The site on this target sets a mixed chemical problem: a helical surface lined with leucines, which calls for greasy contact, is ringed by arginines and a few acidic groups, which call for charge or hydrogen bonding. A binder has to bury the first without stranding the second. The target is the cell wall hydrolase of a Nitrospirales bacterium, and the binder is an antibody Fv. Every structure and every binding outcome described here was computed from modeled complexes; none was measured.

Target sequence: MPLQMIHPKDSTHSDDTLAALTIYLEARGESFAGKLAVAAVIRNRMTHKYHSDGTVKGTVLRAKQFEPWMGRNPEEVKFDQTNRIMQESLLAWRLVQDGRKVVDGAVLFYNPQLVKTPRWAQVNRKVAKIGGHEFFNKHTI
Starting binder, heavy and light chains: VH: EVQLVESGGGLVQPGGSLRLSCAASEFTISKYAMSWVRQAPGKGLEWVSVIHFFGFTNYADSVKGRFTISRDNSKNTLYLQMNSLRAEDTGVYYCARSRYLAMDYWGQGTLVTVSS VL: DIQMTQSPSSLSASVGDRVTITCQASQDVVNFLNWYQQKPGKAPKLLIFDADKLHTGVPSRFSASGSGTDFTFTISSLQPEDIATYYCHQFATLLWTFGQGTRLEIK

Here is the predicted structure of the unmutated complex.
Amino acid sequence: MPLQMIHPKDSTHSDDTLAALTIYLEARGESFAGKLAVAAVIRNRMTHKYHSDGTVKGTVLRAKQFEPWMGRNPEEVKFDQTNRIMQESLLAWRLVQDGRKVVDGAVLFYNPQLVKTPRWAQVNRKVAKIGGHEFFNKHTI
Amino acid sequence: EVQLVESGGGLVQPGGSLRLSCAASEFTISKYAMSWVRQAPGKGLEWVSVIHFFGFTNYADSVKGRFTISRDNSKNTLYLQMNSLRAEDTGVYYCARSRYLAMDYWGQGTLVTVSS
Amino acid sequence: DIQMTQSPSSLSASVGDRVTITCQASQDVVNFLNWYQQKPGKAPKLLIFDADKLHTGVPSRFSASGSGTDFTFTISSLQPEDIATYYCHQFATLLWTFGQGTRLEIK
């Protein structure tokens, strides 16, 4: 049975849904800790205006920044809000919005088992590894 | 000071129902995750359920389908509706407030006894 | 489900002793682990959050460390008021679990 969602006029449905869907697609196989870490990267980018205009849409849909949206329209992605992993992703997003801290100030992440090491991972300091993902601050040696 | 006061415990037969209440003061429960944790006599702590500040709920597998966590924000009160009670549900039931997934304030508990 | 196993299940120690309790997770919980103290007849009390951070008002003789699957809780110099059962608690998944507890007594 689906959980009663946020009251429509108390939420920015497309923002929360878009953030949660991004976390879901980036970290569906990760523990809750991993989902929370990806959520924190999105929030950190918004806070610091790092490849971000301070909005969810201007952060996760920014060209070439989040792989799930490279060549894909989020309005065309079907999702089931009753799906447990989607619910976990939304919870992770809401906790970060409420101030939950994790992965220090990380603004970058990748899974080294799935993709070739990016150049920015070679020059920035890794601040955490959680599950299959490595997290980096924009901080050169 | 933050206070949590549980009530509604008592003796109930197997298969019966009981509703626990947790009245909160000095904070607004809708701004926190609220949990129930139980402890059988002489045993350890067992998490039962949580309602997150935006209304999502989670349940331990042992109670899923039988127990329902809810809240009444106008009364600043957390509830646990317990149906189809079993002997292994016997214990002290604590309500707890969570901030960032750490339970930083606990009530003193209410005893539930499920016995013929 | 992630199982949390504490060691030892009980122990006796003298005032002034260094006491160490361990908690082992069946899966990686990163640092998503808390420690609680429950004195006889009382509700639990948060001591340590996020594996190693001391909650406000908790005496400095309490400390903890660890990450991943192996965690340690330490009382540097045992005091009479530390008679309690101590629990670890993981929240790396949404099915929260406690360790079985470690009962600490004074010799």
């Amino acid at each position: 049975m689906p959980l009663q969602m946020i009251h429509p006029k108390d939420s920015t449905h497309s923002d929360d849904t878009l953030a949660a869907l991004t976390i879901y697609l980036e970290a569906r196989g990760e523990s809750f800790a991993g989902k929370l870490a990806v959520a924190a990267v999105i929030r950190n980018r918004m806070t610091h205006k790092y490849h971000s205009d301070g909005t969810v849409k201007g952060t996760v849909l920014r060209a070439k920044q989040f792989e799930p949206w490279m060549g894909r329209n989020p309005e065309e992605v079907k999702f089931d809000q009753t799906n447990r992993i989607m619910q976990e992703s939304l919870l992770a997003w809401r906790l970060v919005q409420d101030g939950r801290k994790v992965v220090d100030g990380a603004v970058l992440f990748y899974n080294p088992q799935l993709v070739k090491t990016p150049r920015w991972a070679q020059v920035n300091r890794k601040v955490a590894k959680i599950g299959g993902h490595e997290f980096f601050n924009k901080h050169t040696i | 000071e933050v206070q949590l006061v549980e009530s509604g415990g008592g003796l109930v037969q197997p298969g019966g129902s009981l509703r626990l209440s947790c009245a909160a003061s000095e904070f607004t429960i809708s701004k926190y995750a609220m949990s129930w944790v139980r402890q059988a006599p002489g045993k350890g702590l067992e998490w039962v359920s949580v309602i997150h500040f935006f209304g999502f709920t989670n349940y331990a597998d042992s109670v899923k389908g039988r127990f329902t966590i809810s809240r009444d924000n106008s009364k600043n009160t957390l509830y646990l509706q317990m149906n189809s009670l079993r002997a292994e549900d016997t214990g002290v039931y604590y309500c707890a407030r969570s901030r960032y997934l750490a339970m930083d304030y606990w009530g003193q508990g209410t005893l539930v006894t499920v016995s013929s | 489900d992630i199982q949390m196993t504490q060691s030892p299940s009980s122990l006796s120690a003298s005032v002034g002793d260094r006491v160490t309790i361990t908690c082992q997770a069946s899966q990686d919980v990163v640092n998503f682990l808390n420690w609680y103290q429950q004195k006889p007849g009382k509700a639990p009390k948060l001591l340590i959050f996020d594996a190693d951070k001391l909650h406000t008002g908790v005496p400095s003789r309490f400390s903890a460390s660890g990450s991943g699957t192996d965690f340690t809780f330490t009382i540097s110099s045992l005091q009479p008021e530390d008679i309690a059962t101590y629990y670890c608690h993981q929240f790396a998944t949404l099915l929260w679990t406690f360790g079985q507890g470690t009962r600490l007594e004074i010799k």

Residues are numbered sequentially along each chain. In the starting model, heavy-chain His52, Phe53, Phe54 and Phe56 lay over target Leu90, Leu91 and Arg94, while heavy-chain Leu101 packed against target Leu95. Light-chain Phe32 sat on target Ala33, Leu36 and Val102, and light-chain Asp50 formed a salt bridge with target Arg100.

The first trial combined heavy-chain F56L/L101V with light-chain F32I. The old residues packed on target Leu90, on Leu95, and on Ala33, Leu36 and Val102, respectively. The set was predicted to be a much worse binder, and the incumbent stayed. No reliable model of the new interface was obtained, so the contacts could not explain the loss. All three mutations altered hydrophobic side chains, and the blame could not be divided among them.

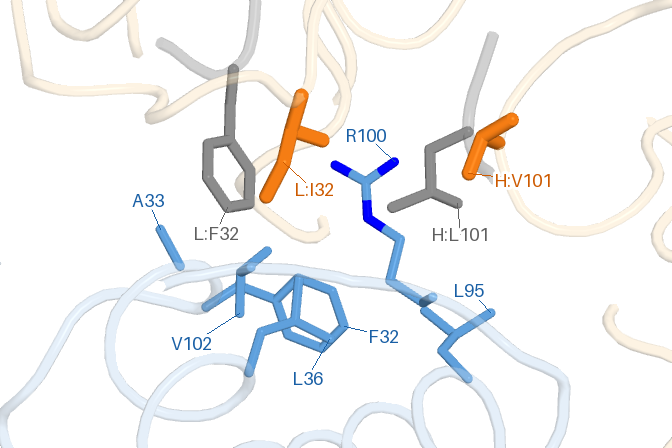
Light-chain F32I and heavy-chain L101V near target Phe32, Ala33, Leu36, Leu95, Arg100 and Val102, with the old side chains gray, the new ones orange and the target blue. These views use one predicted model apiece and draw its polar contacts as dashes; the text goes by what most predictions agree on, which may be fewer bonds.

The next trial made a single mutation, heavy-chain G55N. Gly55, in the second heavy-chain loop, came only marginally within reach of target Leu3. The predicted verdict was strongly stabilizing for binding, and G55N entered the incumbent. Asn55 nevertheless made no lasting contact with the target in the model, so the contacts did not account for the gain.

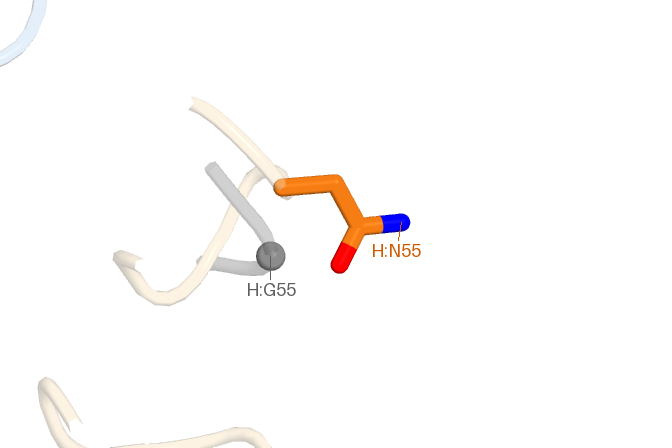
Heavy-chain G55N, with no target residue close enough to be drawn.

Heavy-chain Y100L/A102Y followed, in the third heavy-chain loop. The side chain of Tyr100 hydrogen-bonded to the backbone of target Asp98 and packed on Asp98, Gly99 and Arg100; its own backbone also hydrogen-bonded to Arg100. Ala102 had no steady contact. The modeled complex suggested that the pair tightened binding, and both mutations were kept. Leu100 retained the packing and the backbone bond but lost the side-chain bond, while Tyr102 just reached Arg100. The lost hydrogen bond was probably dispensable, at least when A102Y was present.

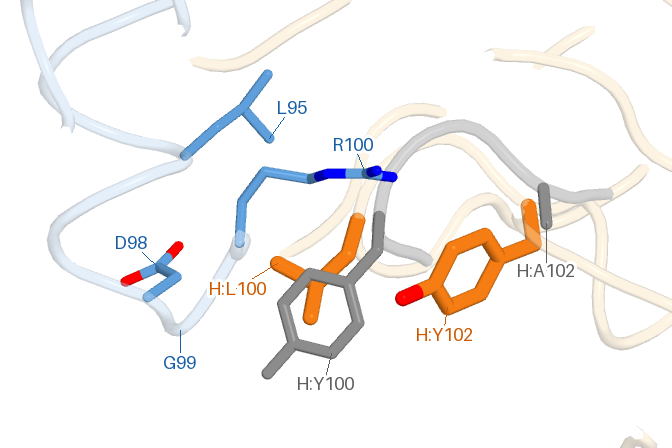
Heavy-chain Y100L and A102Y near target Leu95, Asp98, Gly99 and Arg100.

The following trial joined heavy-chain A33G/F56L with light-chain A92F. Heavy-chain Ala33 had no steady contact, and Phe56 now packed on target Arg84, Gln87, Glu88 and Leu91. Light-chain Ala92 shared backbone hydrogen bonds with target Phe32 and Ala33. Introducing the three was predicted to raise binding, and all were carried forward. Leu56 gave up only Arg84, and Gly33 still touched nothing. Phe92 packed on target Ser31, Ala33 and Ile130 and kept the backbone bond to Ala33. That added hydrophobic surface may have helped, although no single mutation could be credited.

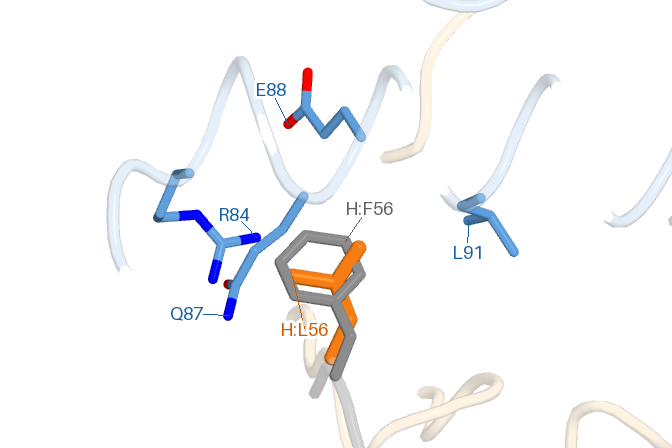
Heavy-chain F56L near target Arg84, Gln87, Glu88 and Leu91.

Heavy-chain Y102E was then tried with light-chain F32Y/F92P. Tyr102 by this stage packed on and hydrogen-bonded to target Arg100; light-chain Phe32 packed on Ala33, Val102 and Ile130, and Phe92 held the contacts just described. The predicted effect was highly unfavorable for binding, and the incumbent was retained. Glu102 made no steady contact, Tyr32 lost Ile130 while reaching Leu36 and Arg100, and Pro92 was left with marginal contact and no backbone bond. The lost aromatic surface at position 92 was a likely contributor, but the three effects were not separated.

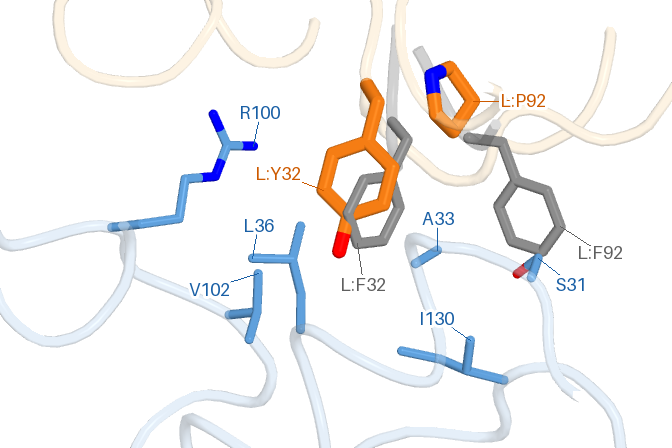
Light-chain F32Y and F92P near target Ser31, Ala33, Leu36, Arg100, Val102 and Ile130.

Heavy-chain L56M and light-chain V30I formed the next trial. Leu56 packed on target Gln87, Glu88 and Leu91, and Val30 on Ile130. The prediction was a much worse binder, so neither mutation was adopted. Yet Met56 kept all of the leucine's contacts and added Arg84, and Ile30 still packed on Ile130. The only listed loss was the contact between light-chain Phe32 and Ile130, which seems too small to explain the size of the drop.

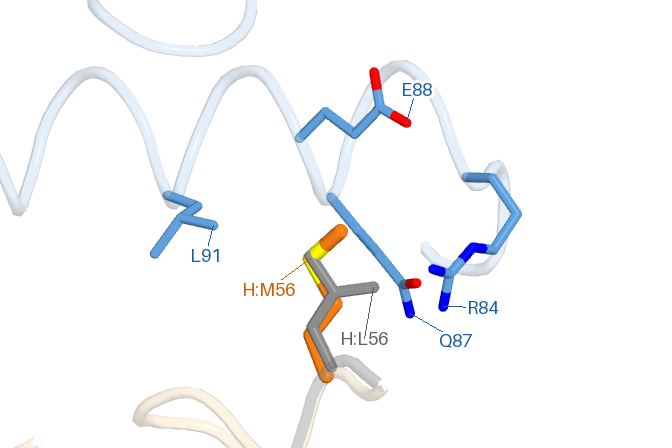
Heavy-chain L56M near target Arg84, Gln87, Glu88 and Leu91.

Heavy-chain F54Y/N58E came next. Phe54 packed on target Leu90 and Leu91, whereas Asn58 only brushed Arg84. The verdict was roughly neutral for predicted binding, and the incumbent was unchanged. Tyr54 exchanged Leu91 for Arg94, and Glu58 formed a salt bridge with Arg84, its opposite in charge. That new attraction may have offset the poorer contact with the leucines, though the pair was not tested apart.

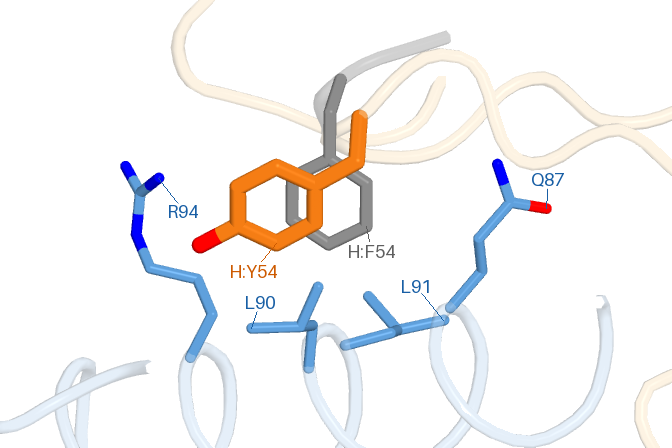
Heavy-chain F54Y near target Gln87, Leu90, Leu91 and Arg94.

The light chain alone was altered in the next trial, D50M/T93R. Asp50 formed the salt bridge with target Arg100, and Thr93 lay at the edge of contact with Phe32. The modeling suggested that the pair greatly loosened binding, and it was rejected. No dependable pose was available for the new side chains. Methionine carries no charge, so loss of the salt bridge was a plausible cause, but the added arginine could also have contributed.

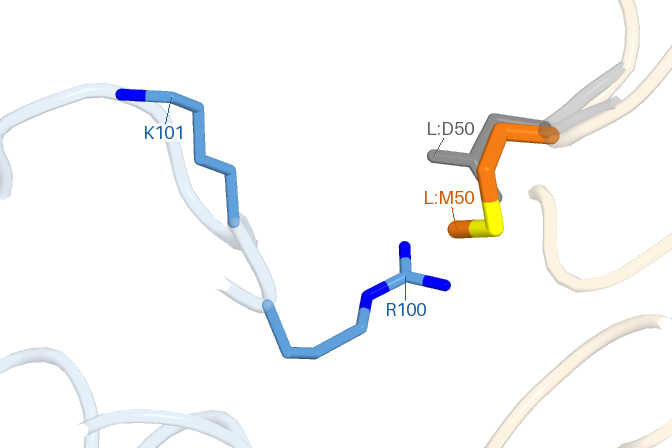
Light-chain D50M laid onto the earlier design's pose, near target Arg100 and Lys101.

Heavy-chain L56V was next paired with light-chain F32W. Leu56 still covered target Gln87, Glu88 and Leu91, and light-chain Phe32 covered Ala33, Val102 and Ile130. Introducing both was predicted to lower binding severely, and the incumbent stood. The interface could not be modeled with confidence. One side chain had shrunk and the other had grown, so a poorer fit was possible at either position.

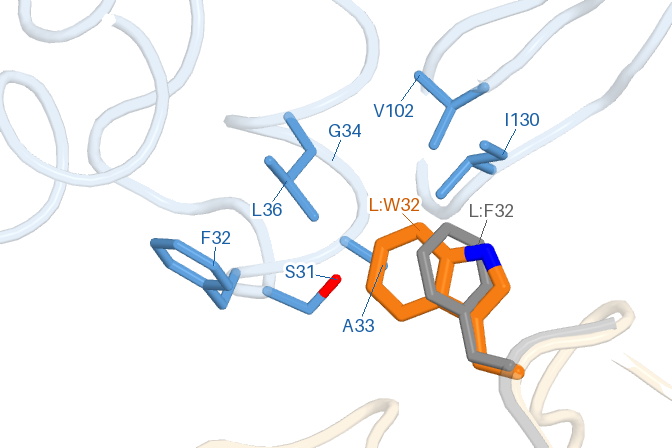
Light-chain F32W laid onto the earlier design's pose, near target Ser31, Phe32, Ala33, Gly34, Leu36, Val102 and Ile130.

A single mutation, heavy-chain F54W, then replaced the phenylalanine packed on target Leu90 and Leu91. Its predicted effect was highly unfavorable for binding, and it was not kept. Trp54 packed only on Leu90. Elsewhere, heavy-chain Phe53 lost Leu95, and Tyr102 lost both its packing on and its hydrogen bond to Arg100. The larger side chain probably fitted poorly, at the expense of neighboring contacts.

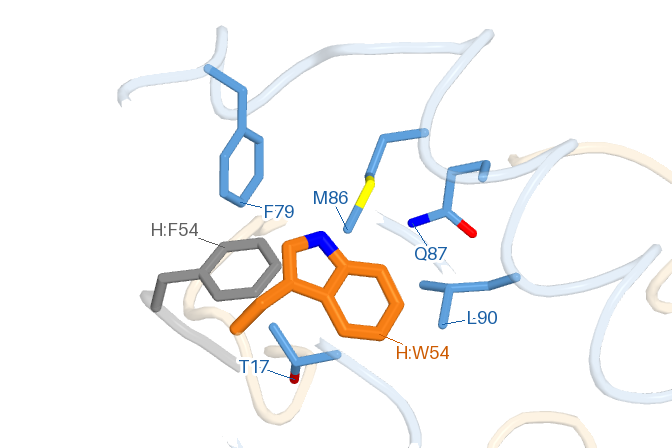
Heavy-chain F54W, with the old binder laid onto the new pose, near target Thr17, Phe79, Met86, Gln87 and Leu90.

Heavy-chain L100I/Y102N returned to the third loop. Leu100 packed on target Asp98, Gly99 and Arg100 and made a backbone hydrogen bond to Arg100; Tyr102 packed on and hydrogen-bonded to the same arginine. Roughly no change in binding was predicted, and the incumbent was left as it was. Ile100 preserved every leucine contact, while Asn102 only grazed Arg100. Tyr102's contacts may therefore have contributed little, unless a gain from L100I masked their loss.

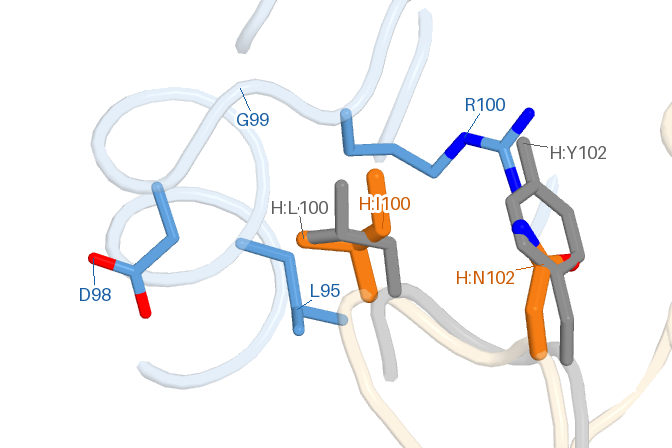
Heavy-chain L100I and Y102N near target Leu95, Asp98, Gly99 and Arg100.

Heavy-chain L56T was tested alone, replacing the leucine on target Gln87, Glu88 and Leu91. The predicted verdict was plainly destabilizing for binding, and the mutation was dropped. Thr56 barely met Gln87, and heavy-chain Tyr102 also lost its contacts with Arg100. Threonine is smaller and more polar than leucine, so the likeliest reason was lost hydrophobic packing.

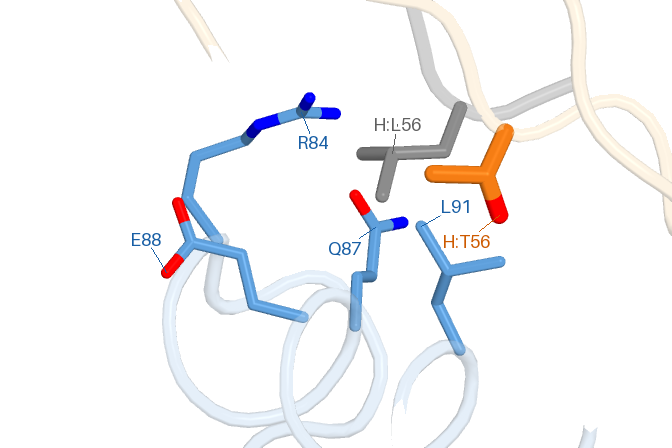
Heavy-chain L56T near target Arg84, Gln87, Glu88 and Leu91.

The next trial put together heavy-chain L100Y/Y102A and light-chain F92S. Leu100 and Tyr102 held their contacts around target Arg100, and Phe92 packed on Ser31, Ala33 and Ile130. The modeled complex suggested that the set loosened binding greatly, and the incumbent remained. Tyr100 regained the side-chain bond to the backbone of Asp98, but Ala102 touched nothing steadily. Ser92 kept backbone bonds to Phe32 and Ala33 without the packing. The loss of hydrophobic surface at position 92 probably outweighed the regained bond, though the mutations were not isolated.

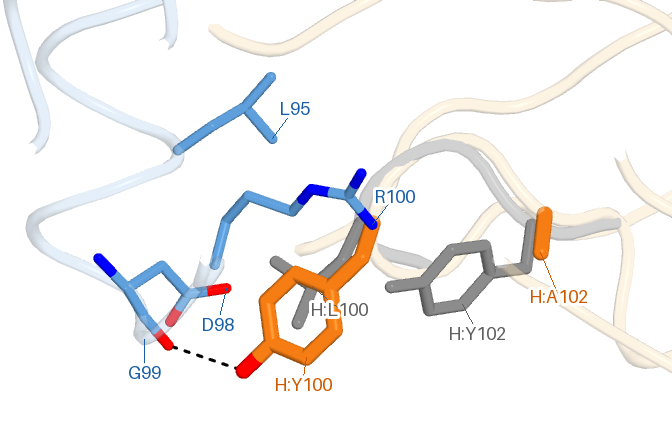
Heavy-chain L100Y and Y102A near target Leu95, Asp98, Gly99 and Arg100.

Heavy-chain T57D was another single mutation. Thr57 made a backbone hydrogen bond to target Arg84. The substitution was predicted to leave binding about intact, and it was not adopted. Asp57 kept the backbone bond and added a salt bridge with Arg84. The new charge pairing may have been largely cancelled by the cost of stripping water from both partners.

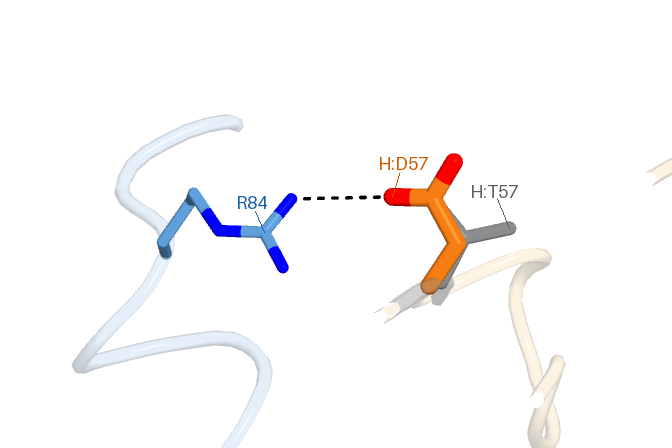
Heavy-chain T57D near target Arg84.

Another trial combined heavy-chain F53L with light-chain F32Y/L94F. Heavy-chain Phe53 packed on target Leu91, Arg94 and Leu95; light-chain Phe32 on Ala33, Val102 and Ile130; and light-chain Leu94 on Phe32, Glu88 and Leu91. The predicted effect was highly unfavorable for binding, and the incumbent was kept. With no trustworthy pose, the contacts gave no explanation, and the harm could not be assigned to any one position.

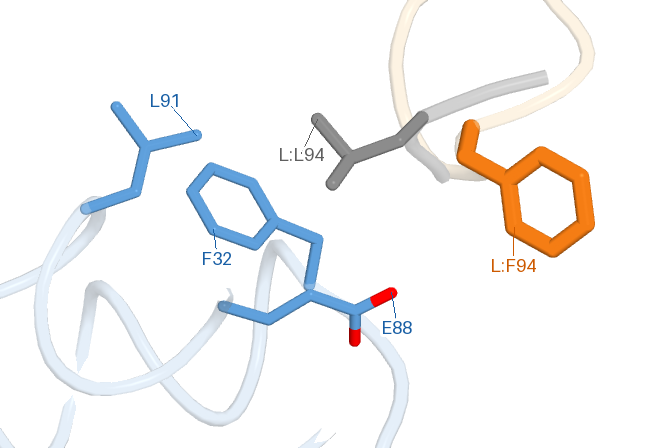
Light-chain L94F laid onto the earlier design's pose, near target Phe32, Glu88 and Leu91.

The best design overall was therefore the one reached with light-chain A92F and its two partners. It carried heavy-chain A33G/G55N/F56L/Y100L/A102Y and light-chain A92F, and was predicted to bind far better than the start.

Final binder, heavy and light chains: VH: EVQLVESGGGLVQPGGSLRLSCAASEFTISKYGMSWVRQAPGKGLEWVSVIHFFNLTNYADSVKGRFTISRDNSKNTLYLQMNSLRAEDTGVYYCARSRLLYMDYWGQGTLVTVSS VL: DIQMTQSPSSLSASVGDRVTITCQASQDVVNFLNWYQQKPGKAPKLLIFDADKLHTGVPSRFSASGSGTDFTFTISSLQPEDIATYYCHQFFTLLWTFGQGTRLEIK

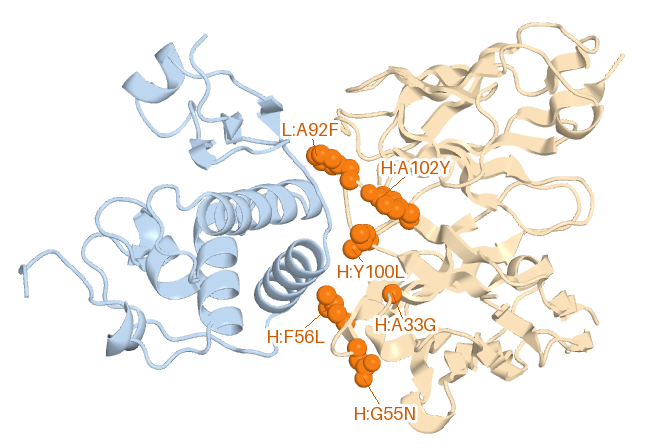
The whole final complex, with the target pale blue, the binder pale orange and the side chains that differ from the start shown as orange spheres.

The predictions favored a binder that covers the target's leucines with hydrophobic side chains of the right size. At heavy-chain position 54, phenylalanine suited Leu90 and Leu91; tryptophan alone was strongly disfavored, while tyrosine was tolerated alongside N58E. At position 56, leucine was the best supported: threonine alone was worse, and methionine and valine appeared only in losing combinations. Heavy-chain Phe53 and light-chain Phe32 are best left aromatic and unchanged, although their replacements were never tested alone.

Around target Arg100, the predictions favored keeping light-chain Asp50 for its negative charge, with the caution that D50M was tested only with T93R. Heavy-chain position 100 suited leucine or isoleucine, and position 102 tolerated tyrosine or asparagine. At light-chain position 92, phenylalanine was favored over proline or serine, again on combined evidence. Added acids facing Arg84 formed salt bridges without a predicted gain. Asn55 is worth keeping on its strong predicted benefit, even though its contacts do not explain it. The main things to avoid are polar or undersized replacements over the leucines, excess bulk at position 54, and loss of the acid facing Arg100.